Antibody variants against the nucleoid-associated protein MARTH_orf159

A glutamine sits in a loop of MARTH_orf159, a nucleoid-associated protein from Metamycoplasma arthritidis, within a site that also holds two strand lysines, several helical leucines and a group of acidic residues. The binder is an antibody Fv. All structures and outcomes here come from computed predictions of the interface, not from measurements.

Target sequence: MNINEMLKKAKRLQAEMEVEEKEIAKKEFVVKKQGIKVVMLGTRKIKTIEISPALIDPEDPELVQDLVMLAINEAIDIIDEEYDELGDKYSNTSI

Starting design: VH: QVQLVQSGAEVKKPGSSVKVSCKASGGTINDLFVHWVRQAPGQGLEWIGRIIPILDRTHYNQKFKGRATITADKSTSTAYMELSSLRSEDTAVYYCARPTMDIVNYQAYWGQGTLVTVSS VL: QIQLTQSPSSLSASVGDRVTITCSASSSISALYWYQQKPGKAPKAWIYYASNLESGVPSRFSGSGSGTDYTLTISSLQPEDFATYYCQQSYRRPLTFGGGTKVEIK

Co-folded model of the target and the binder:
């Protein structure tokens, strides 16, 4: 394969990856744990947060804060993994 | 389906301690709250406290603060409730339970109960 | 601490009767639960958030209420409904239960 054919292939793969990135960005990612439901878009924007009333405790206000943080961070981790898997797919490297 | 299986009945002397275990099977306690409730013979239900295992966070009924200790071992999916300085009025069936969380669609479930008898 | 007062403490009714159990809180609450307990058994979660039936609970059961006044209703009492029913609040610690209502079949 000559250099020109290699460059054309690389540009094609980059364009394909960019399409898939845009598809991930449109997806909704849902985390349901600990009485919290977070819906996050692949852009990492939060669409909704639902909180069980059982988590509302005036004597420990940090309870709901901590559980919401855990749910949001899990959603971000799930989305990060989706983009990492996409990157791996287009790396086309074997060990 | 997660089930809660408790340790067996115990007979204790006044002034001693008891530690009741509650093992989650078919799942993990890390995703749920674990509550402890007791019922003296022929009596109603009394809340002791709870643990949120993922945070290692506990809340106690003030009546039991200083005598009750609630812990969890995430690696074995087992919660514990220890009650110290036992008296005869601590004779009861001790339950562990997980609550319903309608947002996460978890069904509430109670363990089978552990009879603790305090007698001299 | 929020006290829950159940009424009646016991009742006796015939199969097919409409049964109503009340639970009154000493102050306004937002999260009320109902439990069914049969002799020698662990309590079973029955109704959550005042009006939602737990899985497997027959449709003859219903819950209603808000603020301080809540009810559990059995539209047509069946022999298997013999049990003690407890209300419970989760609005304020300590979590508290009502004293129970024992339902007996005539």

Binder residues are marked HC (heavy chain) or LC (light chain) and numbered sequentially along each chain; unmarked residues belong to the target. Each trial modifies the baseline, the best design so far, and its substitutions are kept only if it ranks better.

Trial 1 is HC Leu32Thr + LC Arg92Ser, at residues that only graze Gln34 and Pro58, respectively. The variant ranks worse than the start. It has no reliable pose, and such faint original contacts do not explain the loss.

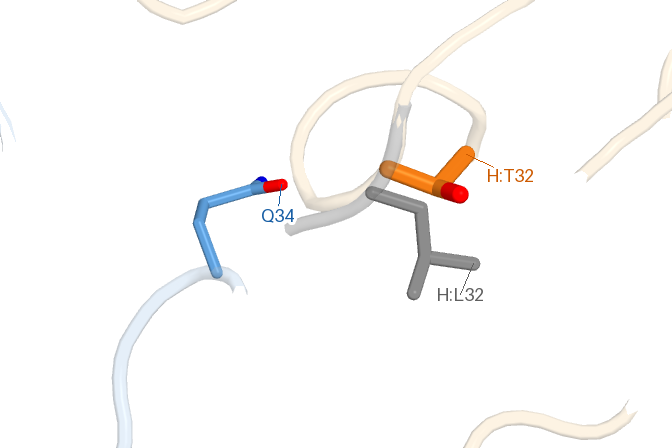
HC Leu32Thr beside Gln34, with the old side chain in gray, the new one in orange and the target in blue. These views use one predicted model apiece and draw its polar contacts as dashes; the description keeps to bonds found in a majority of the models.

In trial 2, HC Asn30Ser + HC His59Arg, the asparagine has a backbone hydrogen bond with Gln34, and the histidine rests against Asp60 and hydrogen-bonds to it. Predicted affinity is far lower, and no dependable pose emerges. Arginine may be too long to replace histidine despite its suitable charge, though either substitution could be responsible.

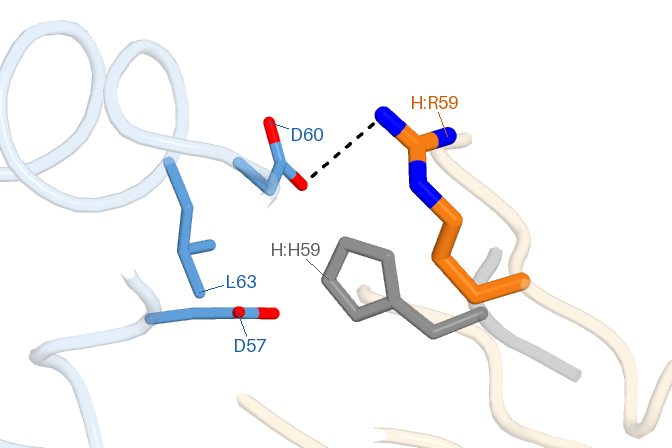
HC His59Arg with Asp57, Asp60 and Leu63.

Trial 3, LC Tyr91Asp, replaces a CDR-L3 ring that brushes Ile56. It comes out behind in the prediction. The pose is uncertain, but an added negative charge is plausibly unwelcome near the target's acidic loop of Asp57, Glu59 and Asp60.

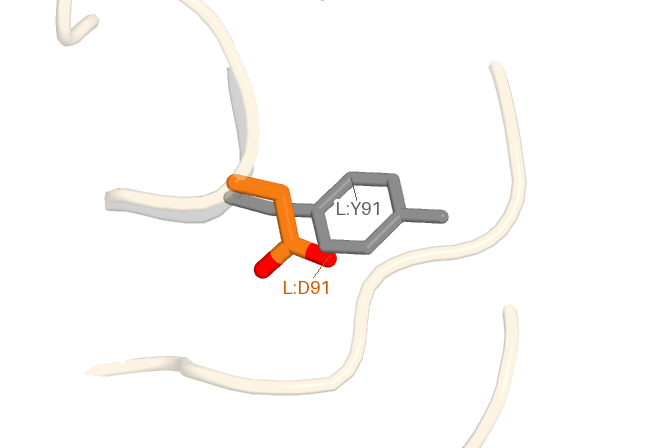
LC Tyr91Asp, with no target residue near enough to draw.

Trial 4 makes HC Leu32Ser + HC Ile52Tyr. The leucine grazes Gln34, and the isoleucine, in CDR-H2, lies against Leu63. This design is predicted to bind better and becomes the baseline. The pose shifts: the tyrosine meets Gln34 and Leu67, while the serine remains marginal. HC Phe33 trades Leu55 and Leu67 for Gln34, and the backbone hydrogen bond with Gln34 passes from HC Asn30 to HC Thr100. Tyrosine may suit a spot that is part polar and part hydrophobic, but its effect is not isolated.

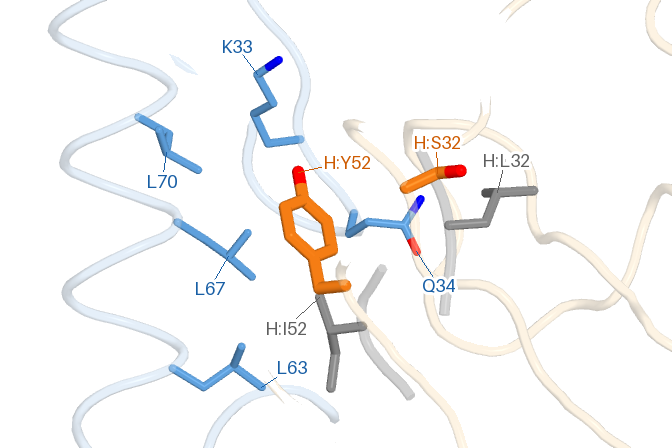
HC Leu32Ser + HC Ile52Tyr with Gln34, Leu63, Leu67 and Leu70.

Trial 5 is HC Val104Met, at a CDR-H3 residue now resting on Ala54 and Leu55. The result is expected to be a weaker binder. Methionine keeps both contacts and adds Gln34, but HC Asp31 ends up close to Glu74. Repulsion between those acids, or the cost of ordering a flexible side chain, may outweigh the added packing.

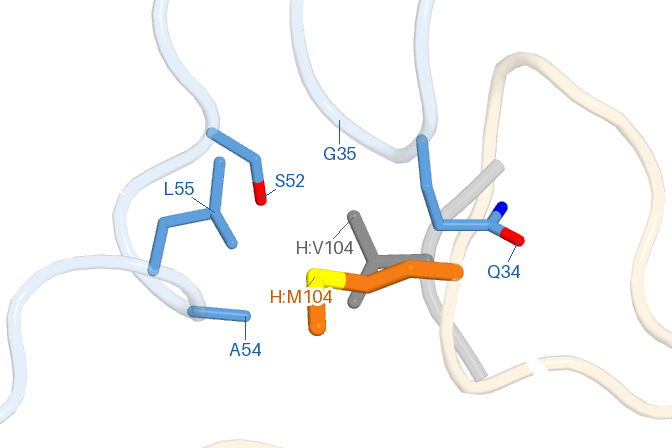
HC Val104Met with Gln34, Ala54 and Leu55.

Trial 6, HC Phe33Asn + HC Val104Asp, replaces a ring lying against Gln34 and Leu63 and the valine on Ala54 and Leu55. It ranks worse. In a shifted pose, the asparagine hardly reaches Gln34, and the aspartate hydrogen-bonds to the backbone of Gln34 and Gly35. HC Arg50 regains a salt bridge with Asp57, but the polar gains apparently do not repay the lost hydrophobic packing.

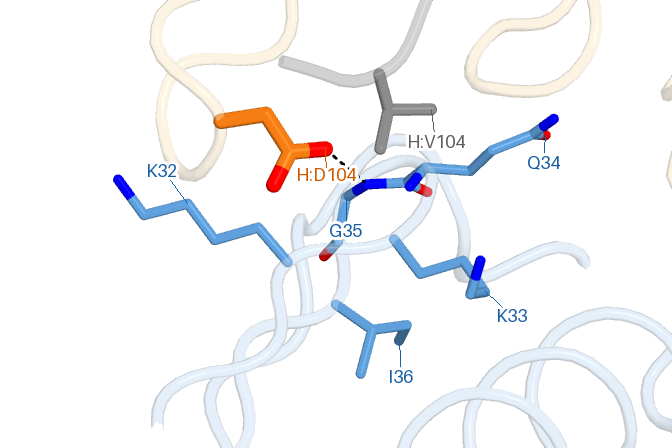
HC Val104Asp near Gln34 and Gly35, with the old binder laid onto the new pose.

Trial 7 tests HC Ser32Tyr alone, where the CDR-H1 serine just reaches Gln34. Predicted affinity is higher, and the tyrosine joins the baseline. Its own contact stays faint, yet HC Met101 gains packing with Lys33 and backbone hydrogen bonds with Gln34 and Gly35. The ring may act indirectly, by settling CDR-H3 against the target loop.

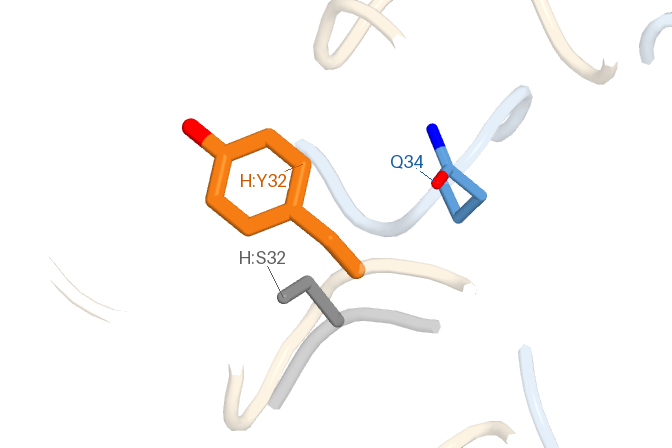
HC Ser32Tyr beside Gln34.

Trial 8 combines HC Phe33Trp + HC Asp102Asn. The phenylalanine contacts Leu63 and Gln34, with a backbone hydrogen bond to the latter, and the aspartate forms a salt bridge with Lys32. The pair falls far behind in the prediction, with no trustworthy pose. Tryptophan may be too bulky and asparagine cannot keep the charge pair; the two effects cannot be separated.

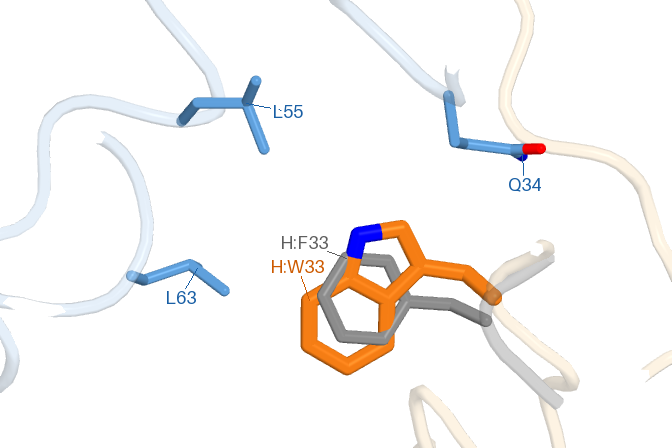
HC Phe33Trp with Gln34, Leu55 and Leu63.

In trial 9, HC Arg50Leu + HC Tyr52Ser, the arginine only skims Leu63, whereas the tyrosine presses on Gln34 and Leu67. The variant is predicted to bind far worse and cannot be placed with confidence. Serine is probably too small to fill the ring's space, and losing a positive charge near an acidic surface may add to the cost.

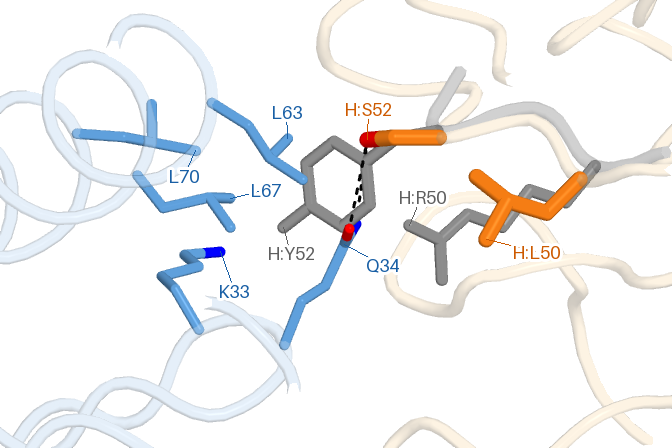
HC Arg50Leu + HC Tyr52Ser with Gln34, Leu63 and Leu67.

Trial 10, HC Pro99Thr, alters a residue at the base of CDR-H3 that has little contact with Gln34. It ranks far worse, and its pose is unresolved. Direct contacts do not account for this. Proline restricts the backbone, so it may hold the following residues in position.

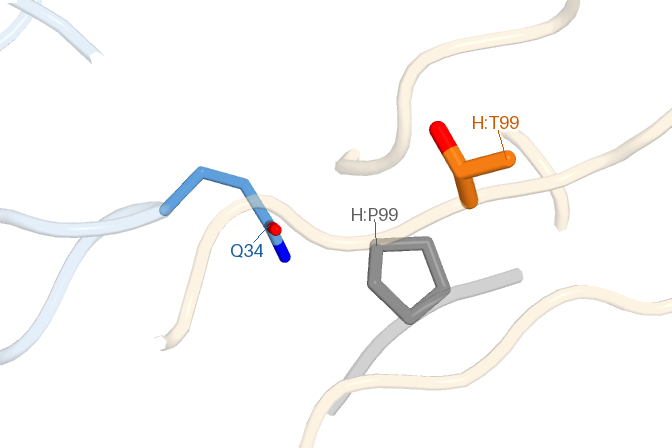
HC Pro99Thr beside Gln34.

Trial 11 is HC Tyr32Phe + HC Tyr52Asp. The first tyrosine grazes Gln34, and the second sits against Gln34 and Leu67. Predicted affinity is much lower, with no reliable pose to inspect. A short, charged side chain beside the target's leucines seems the likelier problem, although the hydroxyl lost from HC Tyr32 could also matter.

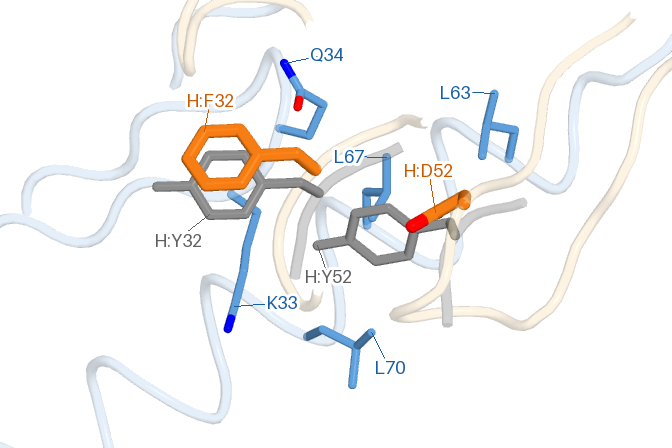
HC Tyr32Phe + HC Tyr52Asp with Gln34, Leu63 and Leu67.

Trial 12, HC His59Tyr + HC Asp102Tyr, changes the hydrogen-bond partner of Asp60 and the salt-bridge partner of Lys32. The design is expected to be a far weaker binder. HC Tyr59 merely brushes Glu59, while HC Tyr102 lies against Gly35 and Ser52. Both polar pairings are gone, and the new packing seems a poor replacement.

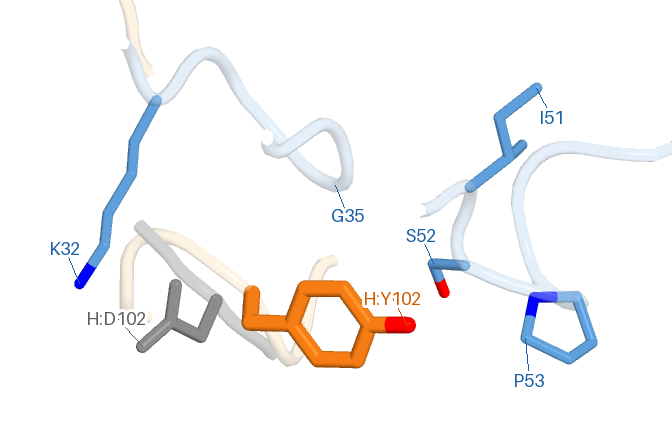
HC Asp102Tyr with Lys32, Gly35 and Ser52.

Trial 13 makes HC Tyr32Thr + HC His59Lys, replacing the ring at the edge of Gln34 and the histidine bonded to Asp60. It comes out behind in the prediction. The pose shifts, and the threonine packs against Gln34, but HC Thr100 loses its backbone hydrogen bond there. The lysine touches Asp60 without a hydrogen bond, suggesting that positive charge alone does not substitute for histidine's geometry.

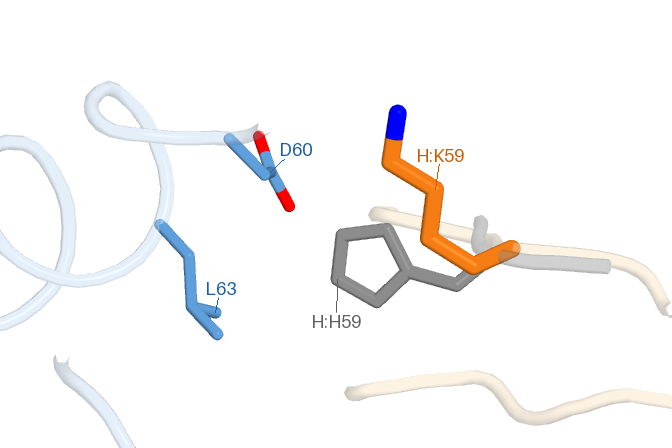
HC His59Lys with Asp60 and Leu63.

Trial 14 is HC Met101Ile + LC Ser90Gly. The methionine lies along Lys32 and Lys33, with backbone hydrogen bonds to Gln34 and Gly35; the serine has no consistent target contact. The variant ranks better, and both substitutions are carried forward. Isoleucine keeps the same contacts and glycine only grazes Ala54, so contacts do not explain the gain. A branched side chain may stiffen CDR-H3, or glycine may ease the fit of CDR-L3.

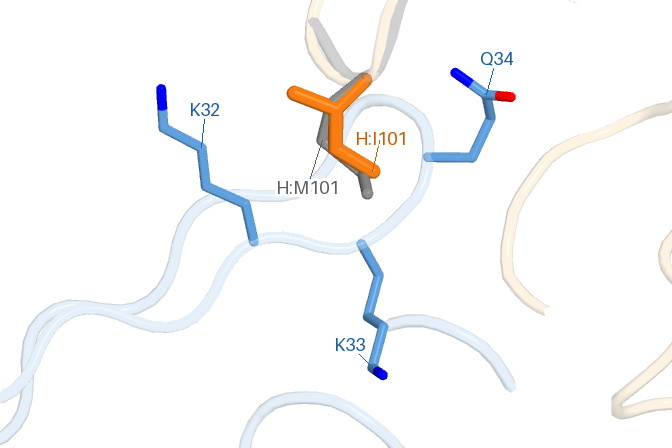
HC Met101Ile with Lys32, Lys33 and Gln34.

Trial 15, HC Ile101Asp + LC Arg93Pro, replaces the isoleucine on Lys32 and Lys33 and an arginine salt-bridged to Asp57 and Glu59. It is predicted to bind worse. The aspartate keeps backbone bonding with Gln34 but loses Gly35 and both lysines, and the proline scarcely reaches Asp57. The lysines may offer this position their hydrocarbon stems rather than their charges, though the lost salt bridges could equally explain the result.

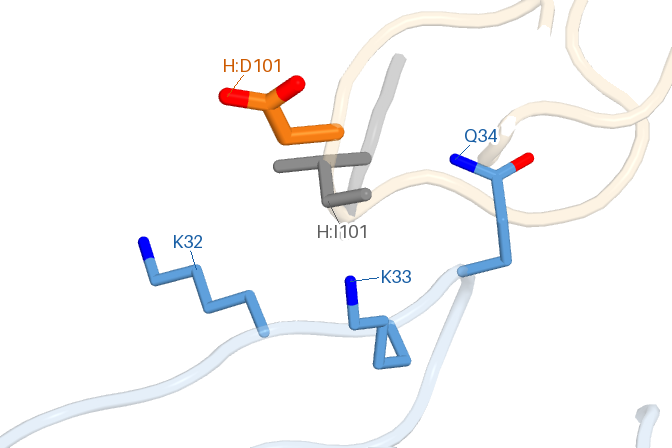
HC Ile101Asp with Lys32, Lys33 and Gln34.

In trial 16, HC Asp102Tyr + LC Gly90Leu, the aspartate pairs with Lys32 and the glycine skims Ala54. The design ranks far worse. Tyrosine still touches Lys32 but cannot form the salt bridge, and leucine adds no real contact. The missing charge pair is a likely cause, though leucine may also crowd CDR-L3.

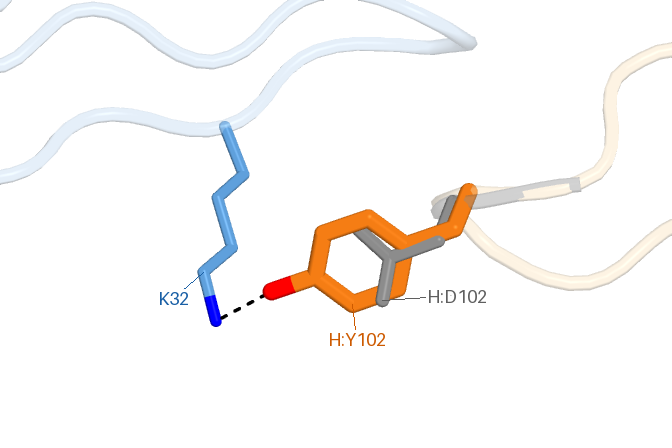
HC Asp102Tyr beside Lys32.

The best design overall is that of trial 14, which differs from the start by HC Leu32Tyr + HC Ile52Tyr + HC Met101Ile + LC Ser90Gly. It comes out far ahead of the start in the prediction, and its interface is modelled with moderate confidence.

Final design: VH: QVQLVQSGAEVKKPGSSVKVSCKASGGTINDYFVHWVRQAPGQGLEWIGRIYPILDRTHYNQKFKGRATITADKSTSTAYMELSSLRSEDTAVYYCARPTIDIVNYQAYWGQGTLVTVSS VL: QIQLTQSPSSLSASVGDRVTITCSASSSISALYWYQQKPGKAPKAWIYYASNLESGVPSRFSGSGSGTDYTLTISSLQPEDFATYYCQQGYRRPLTFGGGTKVEIK

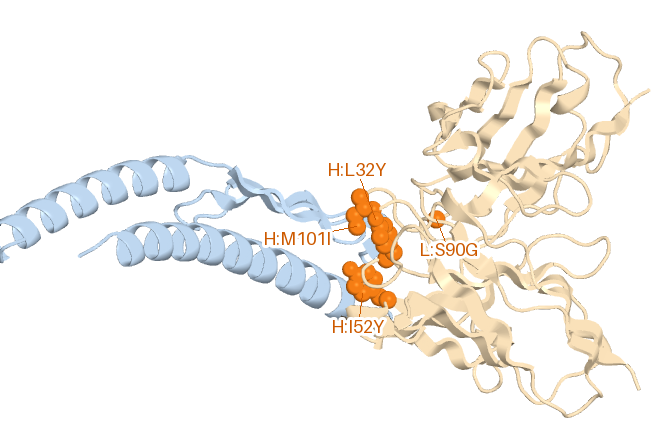
The final complex, with the target in pale blue, the binder in pale orange and side chains that differ from the start as orange spheres.

The predictions favor a binder that surrounds Gln34, covers the helical leucines and pairs with the charges on either side. HC Phe33, HC Thr100 and HC Ile101 make backbone hydrogen bonds with Gln34, while the rings of HC Phe33 and HC Tyr52 link it to Leu63 and Leu67. Aliphatic side chains complete the packing: HC Ile54 and HC Leu55 on Leu70, HC Ile101 along the two lysines, and the compact HC Val104 on the target's Leu55. Lys32 appears to want an acid at HC 102, and the acidic patch is met by HC Arg57, LC Arg93 and a hydrogen bond from HC His59. Tyrosine at HC 32 and proline at HC 99 are favored despite little direct contact, perhaps as support for the loops.

The predictions argue against replacing that proline, lengthening HC Val104 to methionine or placing an acid at LC 91. On the less certain evidence of paired substitutions, they also disfavor changing the ring at HC 33, shrinking HC Tyr52, putting aspartate at packing positions, and giving up HC His59, HC Asp102 or LC Arg93.